# Designing a minibinder against 6,7-dimethyl-8-ribityllumazine synthase 2

Target sequence: MNQHSHKDYETVRIAVVRARWHADIVDQCVSAFEAEMADIGGDRFAVDVFDVPGAYEIPLHARTLAETGRYGAVLGTAFVVNGGIYRHEFVASAVIDGMMNVQLSTGVPVLSAVLTPHNYHDSAEHHRFFFEHFTVKGKEAARACVEILAAREKIAA

Starting binder: SEEEFEAVKEKAREELFAAFDAGDDELVDRLAEEFDEDHPEYYFIAFYDYNKPGFKTKEVYVYKYN

Backbone model:
Amino acid sequence: MNQHSHKDYETVRIAVVRARWHADIVDQCVSAFEAEMADIGGDRFAVDVFDVPGAYEIPLHARTLAETGRYGAVLGTAFVVNGGIYRHEFVASAVIDGMMNVQLSTGVPVLSAVLTPHNYHDSAEHHRFFFEHFTVKGKEAARACVEILAAREKIAA
Amino acid sequence: SEEEFEAVKEKAREELFAAFDAGDDELVDRLAEEFDEDHPEYYFIAFYDYNKPGFKTKEVYVYKYN
């Protein structure tokens, strides 16, 4: 039997769930992620961006998106600053555990770009550091995303 | 001087990493406040990174103001 047509690769859809606290910083991760995904795979990847108020909302949103069956992976990203009364690292730890649980319960990879600074000041120096550093995190997340998608495709083959 | 800066940076990094390793986040915050008070000519960036490979890593950077 001869097949003259080539199977076109389906576009793999990626969801990004971004927290809106310190959105200007977090958005650097998202912009870098989008750019790096396009650099690596061109039109093979489509990125849909979803807003949540804060990091606490990431796991449930990621679970909902993963459960649709539309996404090959989900990235959660946030900049979690200490609120003064309660430890922000407890919030971040709960969020990361929740994202792991989503990944394991749905079978959809869930990636994380979440940072929790100590003694963050809304100064030009602190802002510039994280503004630039989240670009690095976005690129790292994109590379990890492509790698895990490739590894999982190999299993499914 | 550059020698003074390097000495302050090393001391701050040692103290902050020890507090991080002890899991004493309140001490990290206190050391951060003390650093800012003692060394208004410098600043530091300290944070947890919760990304791939899925582990919490500890980062500390110390800089001079421009």

All structures here are modelled, so every binding effect is a prediction rather than a measurement.

## 1. D25Y

Q: Binder Asp25, in helix 2, touches target His118 and lies near the like-charged Glu89. Is D25Y predicted to bind better than, worse than or the same as the starting design, our first reference?

A: About the same, so the reference stays. Tyr25 rests against target Arg87 and Glu89. Removing the charge repulsion apparently brings little net benefit.

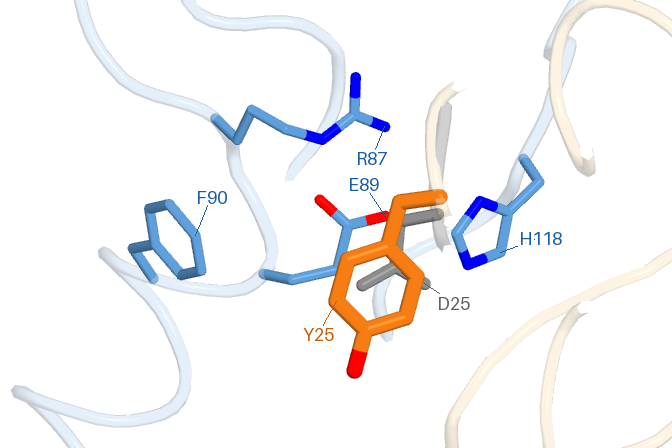
D25Y beside target Arg87, Glu89, Phe90 and His118, with the old side chain gray, the new one orange and target residues blue. In every panel, a dashed line is a polar contact in that particular model; the discussion ignores those that don't recur across predictions.

## 2. Y48T

Q: Binder Tyr48, in strand 1, pairs backbones with target Thr116 and leans on Glu89 and His118. Does Y48T retain, exceed or fall short of the reference's predicted binding?

A: It exceeds it and becomes the reference. Thr48 keeps the pairing and hydrogen-bonds to target His118, while binder Lys56 gains a bond to target Ser93. A short polar side chain probably suits this histidine better than a bulky ring.

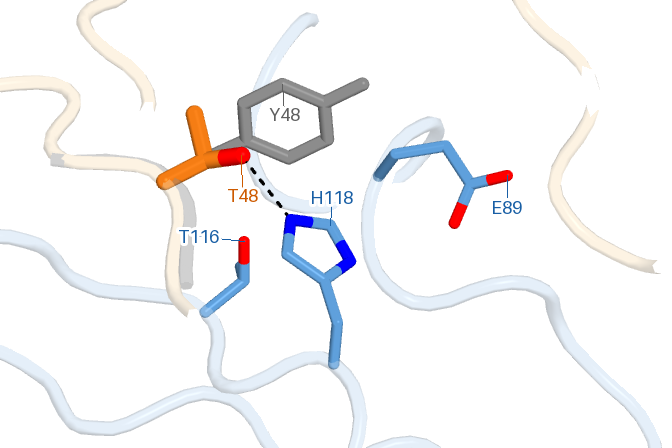
Y48T with target Glu89, Thr116 and His118.

## 3. F44I and A46V

Q: In binder strand 1, Phe44 touches target Asn119 and makes backbone hydrogen bonds to it and His126. Binder Ala46 makes backbone bonds to target His118 and Asn119. Do F44I and A46V make a better predicted binder?

A: Yes, and both carry forward. Those bonds persist, and although Ile44 loses the packing against target Asn119, Val46 now nestles against His118 and Asn119. Valine favors strands and may fill spare room, but neither mutation is tested alone.

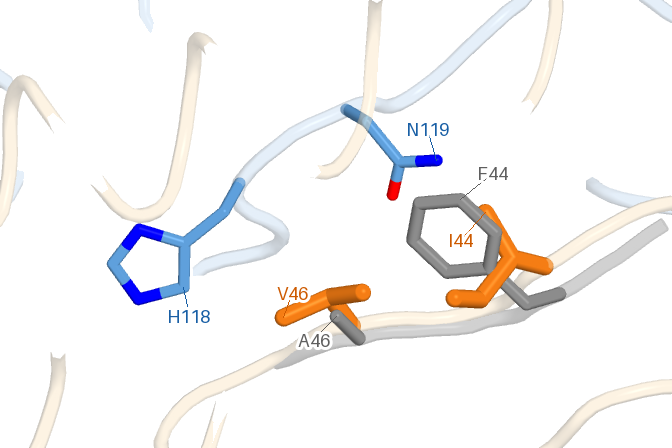
A46V and F44I with target His118 and Asn119.

## 4. D36N, V46A and T48S

Q: Binder Asp36, in helix 2, hydrogen-bonds to target His121, Val46 touches target His118 and Asn119, and Thr48 bonds to target His118. Is the design with D36N, V46A and T48S predicted to improve on the reference?

A: No, it is a large step backward. Ser48 keeps its hydrogen bonds, but Asn36 only grazes target Asn119 and His121, and Ala46 loses valine's packing. Either loss could contribute.

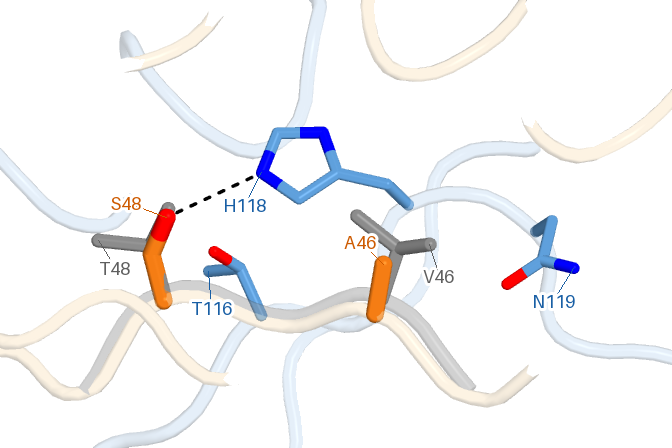
T48S and V46A with target Thr116, His118 and Asn119.

## 5. D25R, D36W and D49E

Q: Binder Asp25 touches target Glu89, and Asp36 bonds to target His121. Binder Asp49, in strand 1, contacts target Leu115 and forms a salt bridge with Lys137. With D25R, D36W and D49E, is predicted binding better, worse or the same?

A: Worse. Yet Arg25 forms a salt bridge with target Glu89, Trp36 lies against target His121 and His126, and Glu49 keeps its bridge. Repulsion from target Arg87, or the hydrogen bonds lost at binder positions 29, 36 and 51, may outweigh the gains.

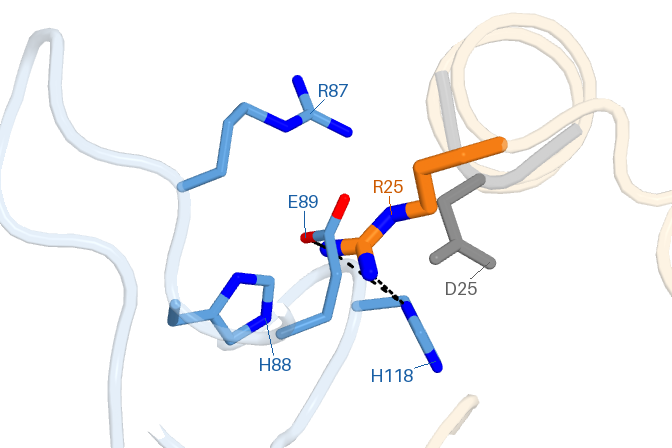
D25R with target Arg87, His88, Glu89 and His118.

## 6. D25F, V46A and P53F

Q: Binder Asp25 meets target Glu89, Val46 meets target His118 and Asn119, and the binder's loop residue Pro53 sits on target Ile96 and Met100. Does combining D25F, V46A and P53F retain, exceed or fall short of the reference's modelled binding?

A: It falls short. Phe25 touches target Glu89 and His118, but Ala46 keeps only backbone bonds and Phe53 finds no lasting contact. Lost packing at those two positions is a plausible cause.

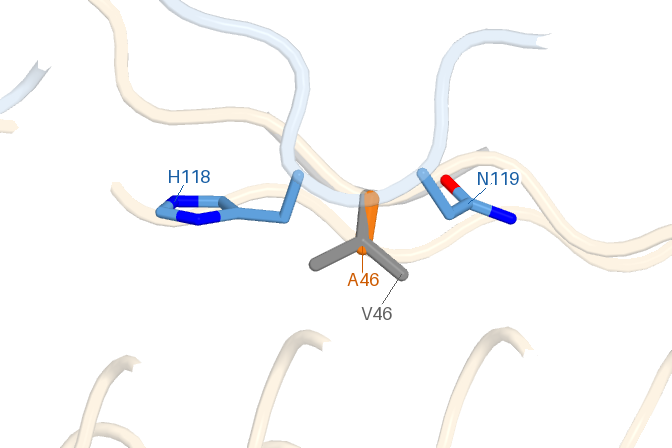
V46A with target His118 and Asn119.

## 7. T48Y

Q: Binder Thr48 pairs backbones with target Thr116 and hydrogen-bonds to His118. Is T48Y expected to make a better binder?

A: No, a worse one. Tyr48 keeps the pairing and presses against target Glu89 and His118, but gives up the bond to the histidine. As in design 2, that bond seems worth more than the ring's extra surface.

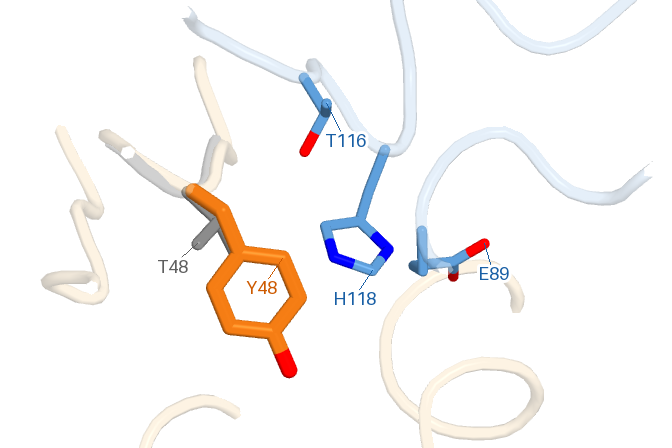
T48Y with target Glu89, Thr116 and His118.

## 8. Y43E

Q: Binder Tyr43, in strand 1, lies against target Glu125. Is Y43E predicted to be an improvement on the reference?

A: No, it is a large step backward. Glu43 still touches target Glu125 and even hydrogen-bonds to His126, while binder Asn51 loses its bond to target Lys137. Replacing an aromatic ring with a negative charge near another glutamate may be costly, though the contacts do not explain so large a drop.

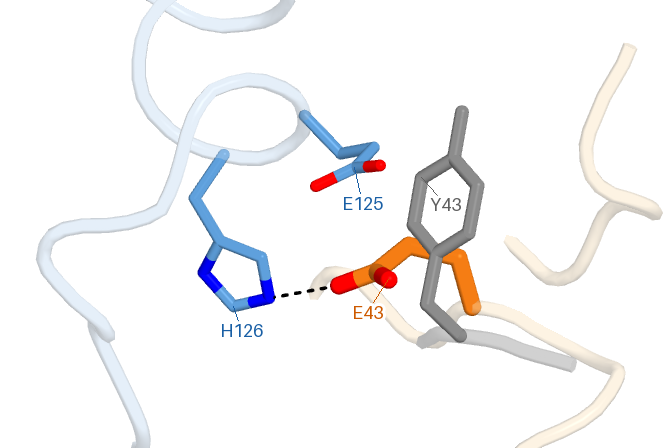
Y43E with target Glu125 and His126.

## 9. T48Y, P53F and Y65R

Q: Binder Thr48 bonds to target His118, Pro53 touches target Ile96 and Met100, and Tyr65, in the binder's tail, touches target Glu125. Do T48Y, P53F and Y65R leave predicted binding better, worse or the same?

A: Worse. Arg65 forms a salt bridge with target Glu125 and binder Lys52 gains contacts, but Tyr48 loses the histidine bond and Phe53 has no stable partner. T48Y is unfavorable alone and may account for the result.

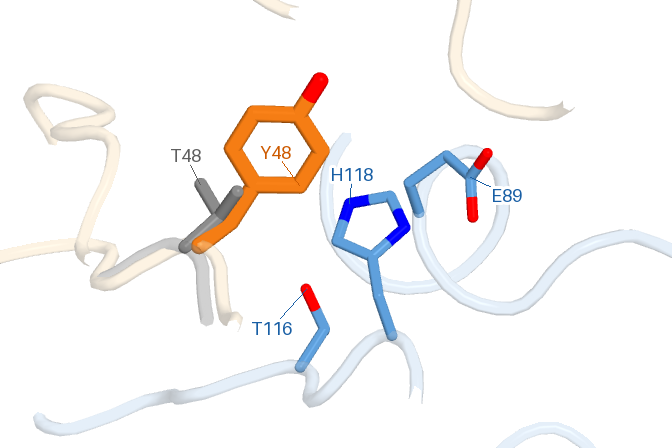
T48Y with target Glu89, Thr116 and His118.

## 10. D29Y, I45A and Y61Q

Q: Binder Asp29, in helix 2, forms a salt bridge with target Arg87 and bonds to His118. Binder Ile45, in strand 1, touches target His126, Phe129 and Phe130, while Tyr61, in binder strand 2, touches target Phe129. Does combining D29Y, I45A and Y61Q retain, exceed or fall short of the reference's predicted binding?

A: It falls far short. Tyr29 merely brushes target His118, and Ala45 and Gln61 reach only target Phe129. Lost polar bonds and thinner hydrophobic packing probably both matter.

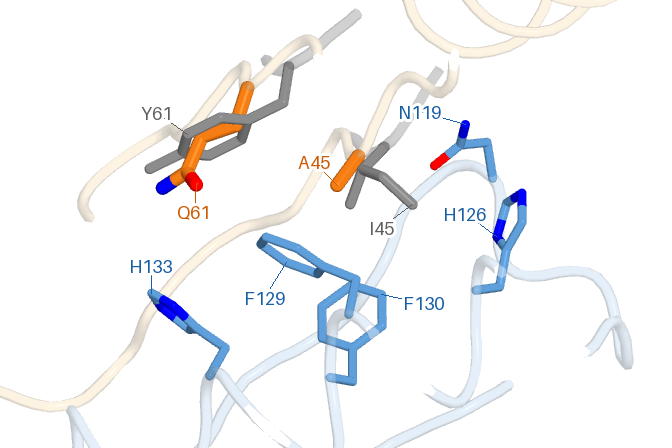
I45A and Y61Q with target His126, Phe129, Phe130 and His133.

## 11. V28Y

Q: Binder Val28, in helix 2, rests against target His118. Does V28Y make a better predicted binder?

A: No, a worse one. Tyr28 still touches the histidine, but binder Phe20 and Asp25 lose packing, and binder Ile44 loses its backbone bond to target His126. The larger ring probably crowds the site.

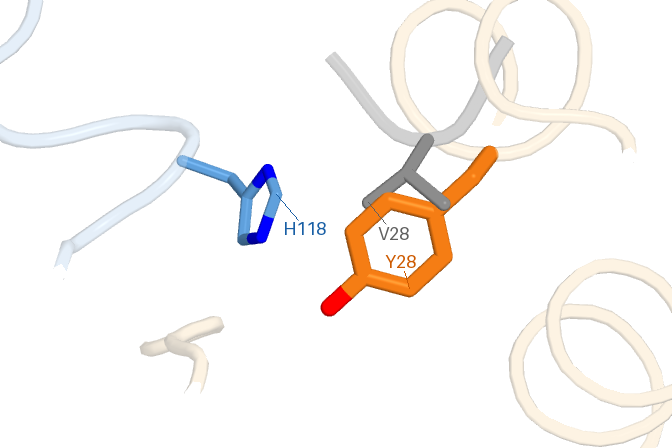
V28Y with target His118.

## 12. D29E and I45Q

Q: Binder Asp29 engages target Arg87 and His118, and Ile45 sits against target His126, Phe129 and Phe130. Are D29E and I45Q predicted to improve on the reference?

A: No, they are a step backward. Glu29 keeps the salt bridge but loses the hydrogen bond to target His118. Gln45 keeps its neighbors and bonds to target His126, yet a polar amide likely suits the two phenylalanines less well than isoleucine does. The two effects cannot be separated here.

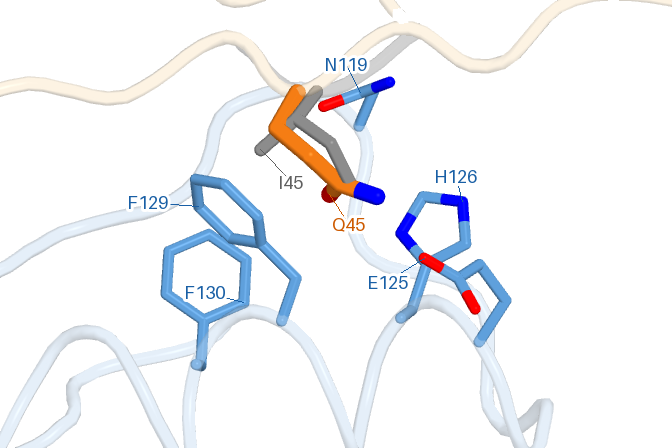
I45Q with target Glu125, His126, Phe129 and Phe130.

## 13. Y65R

Q: Binder Tyr65 leans on target Glu125. Is Y65R alone better, worse or the same for predicted binding?

A: About the same, so the reference keeps tyrosine. Arg65 swaps packing for a salt bridge with the same glutamate, apparently an even trade. This suggests that the decline in design 9 comes from its other mutations.

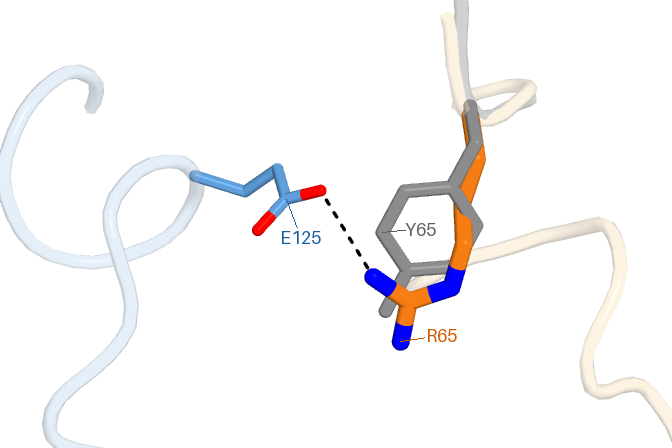
Y65R with target Glu125.

## 14. T48L

Q: Binder Thr48 hydrogen-bonds to target His118 and the Thr116 backbone. Does T48L retain, exceed or fall short of the reference's computed binding?

A: It falls short. Leu48 keeps the backbone pairing and touches target His118, but its side chain cannot hydrogen-bond. As with tyrosine, packing alone seems a poor substitute.

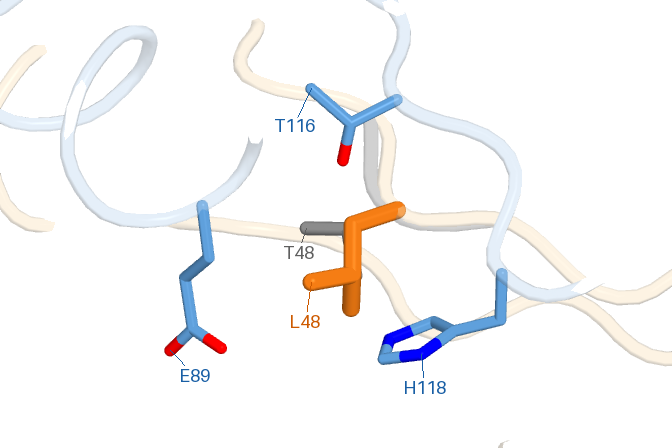
T48L with target Glu89, Thr116 and His118.

## 15. F20H and K52R

Q: Binder Phe20, in helix 1, touches target His118, and the binder's loop residue Lys52 skims target Ile96. Are F20H and K52R expected to make a better binder?

A: No, a worse one. Neither new residue holds a contact with the target, although binder Lys58 now reaches target His118. Losing the phenyl ring may loosen packing there, but K52R could also contribute.

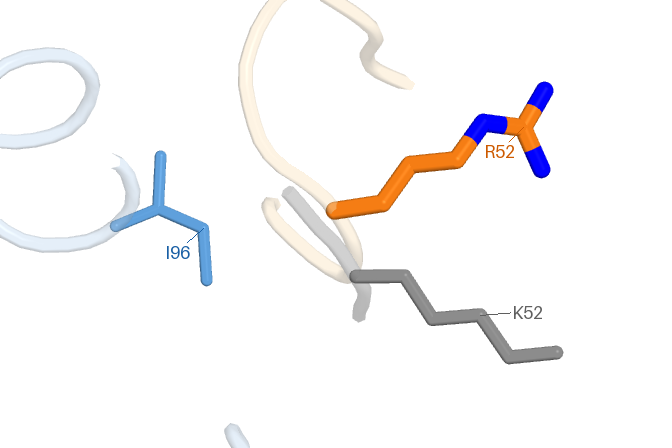
K52R with target Ile96.

## 16. T48Y, K52V and F55G

Q: Binder Thr48 bonds to target His118. In the binder's loop, Lys52 grazes target Ile96 and Phe55 has no persistent target contact. Are T48Y, K52V and F55G predicted to be an improvement?

A: No, they are a large step backward. Val52 touches target Ser112, but Tyr48 loses the histidine bond and binder Pro53 leaves target Ile96 and Met100. Glycine may make the loop too flexible, adding to the cost of T48Y.

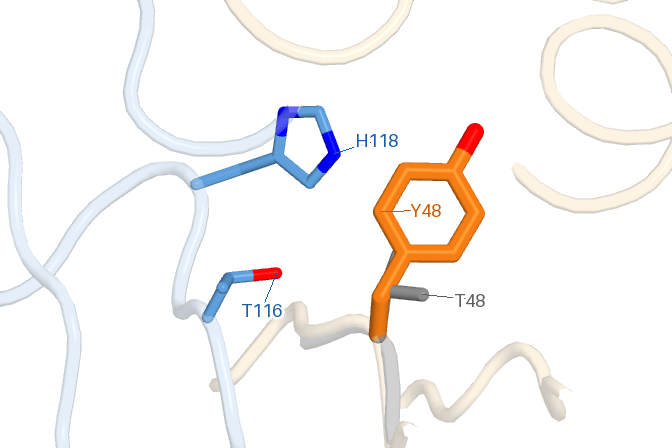
T48Y with target Thr116 and His118.

## 17. F47Q, D49N and K52R

Q: Binder Phe47, in strand 1, sits among target Leu115, Pro117, Phe129, Phe130 and His133. Binder Asp49 pairs with target Lys137, and Lys52 brushes target Ile96. With F47Q, D49N and K52R, is predicted binding better, worse or the same?

A: Far worse. Gln47 loses target Phe129 and His133, neutral Asn49 loses the salt bridge, and Arg52 remains marginal. A polar group in a largely hydrophobic pocket and a missing charge pair are both likely costs.

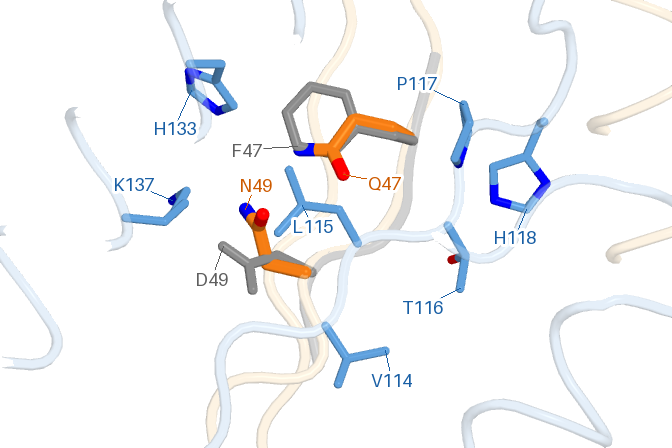
F47Q and D49N with target Leu115, Pro117, His133 and Lys137.

## 18. I44F, T48D and K58L

Q: Binder Ile44 makes backbone bonds to target Asn119 and His126, Thr48 bonds to target His118, and Lys58, in binder strand 2, has no lasting target contact. Does combining I44F, T48D and K58L retain, exceed or fall short of the reference's predicted binding?

A: It exceeds it and becomes the reference. Asp48 both bonds to and packs against target His118, which Leu58 lightly touches. Phe44 keeps only the bond to target Asn119, and binder Asp36 gains one to that residue. Aspartate fits the apparent preference for a short polar side chain at 48, though no mutation is isolated.

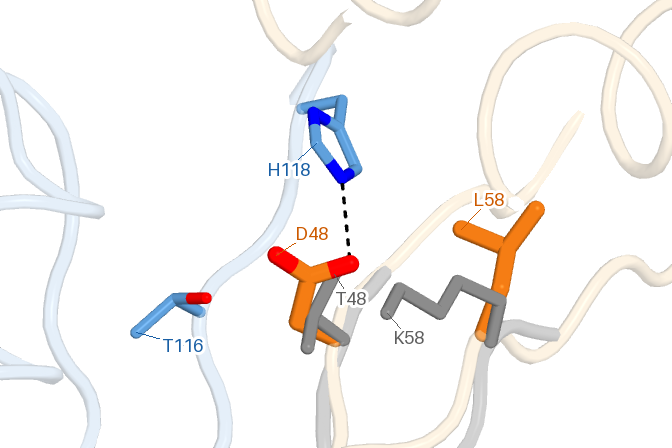
T48D and K58L with target Thr116 and His118.

## 19. F47M, Y50F and G54Q

Q: Binder Phe47 fills the pocket around target Leu115 and Phe130. In the binder's loop, Tyr50 covers target Ala92, Ile96, Val114 and Thr116, and Gly54 skims target Ile96 and Met100. Do F47M, Y50F and G54Q make a better predicted binder?

A: No, a far worse one. Met47 and Phe50 keep the same partners, while Gln54 holds none, so the contacts explain little. The ring's shape at 47, the hydroxyl at 50 or glycine's backbone freedom at 54 could each matter.

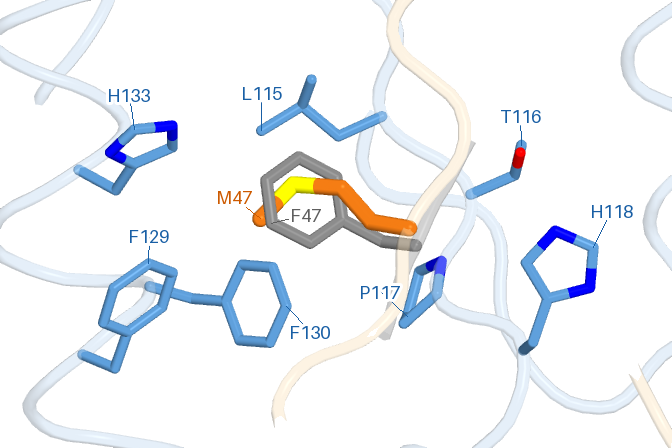
F47M with target Leu115, Pro117, Phe129, Phe130 and His133.

## What this target wants from a binder

Design 18 is the best overall and is predicted to bind far better than the start, from which it differs by A46V, Y48D and K58L.

Final binder: SEEEFEAVKEKAREELFAAFDAGDDELVDRLAEEFDEDHPEYYFIVFDDYNKPGFKTLEVYVYKYN

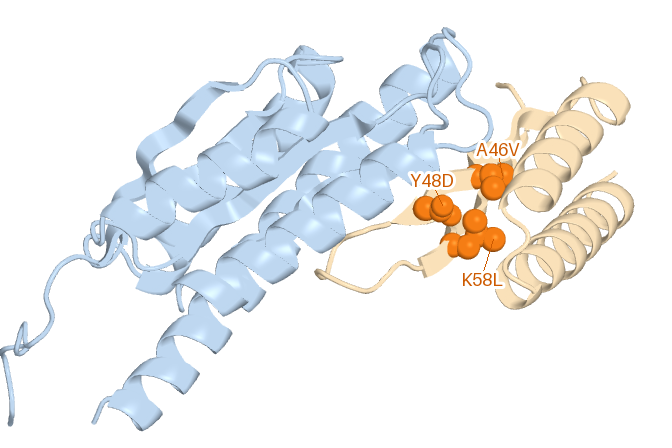
The final complex, with the target pale blue, the binder pale orange and side chains that differ from the start as orange spheres.

The predictions favor a binder whose residues 46, 48 and 50 pair backbones with target His118, Thr116 and Val114. Along this stretch, the best design places hydrophobic Ile45 and Phe47 against target Phe129 and Phe130, Val46 against target His118 and Asn119, and Tyr50 over target Ala92 and Ile96. Binder aspartates 29, 36 and 49 provide polar partners for target His118, His121 and Lys137. The evidence for these side chains comes from combined mutations.

Single mutations give clearer support for a short, hydrogen-bonding residue at binder position 48, compact valine at 28 and tyrosine at 43. Position 25 tolerates tyrosine, and 65 tolerates arginine.

The predictions disfavor bulky side chains at 28 or 48 and glutamate at 43. Less directly, they argue against shrinking 45 or 46, making 45 or 47 polar, and disturbing the binder's loop around Pro53.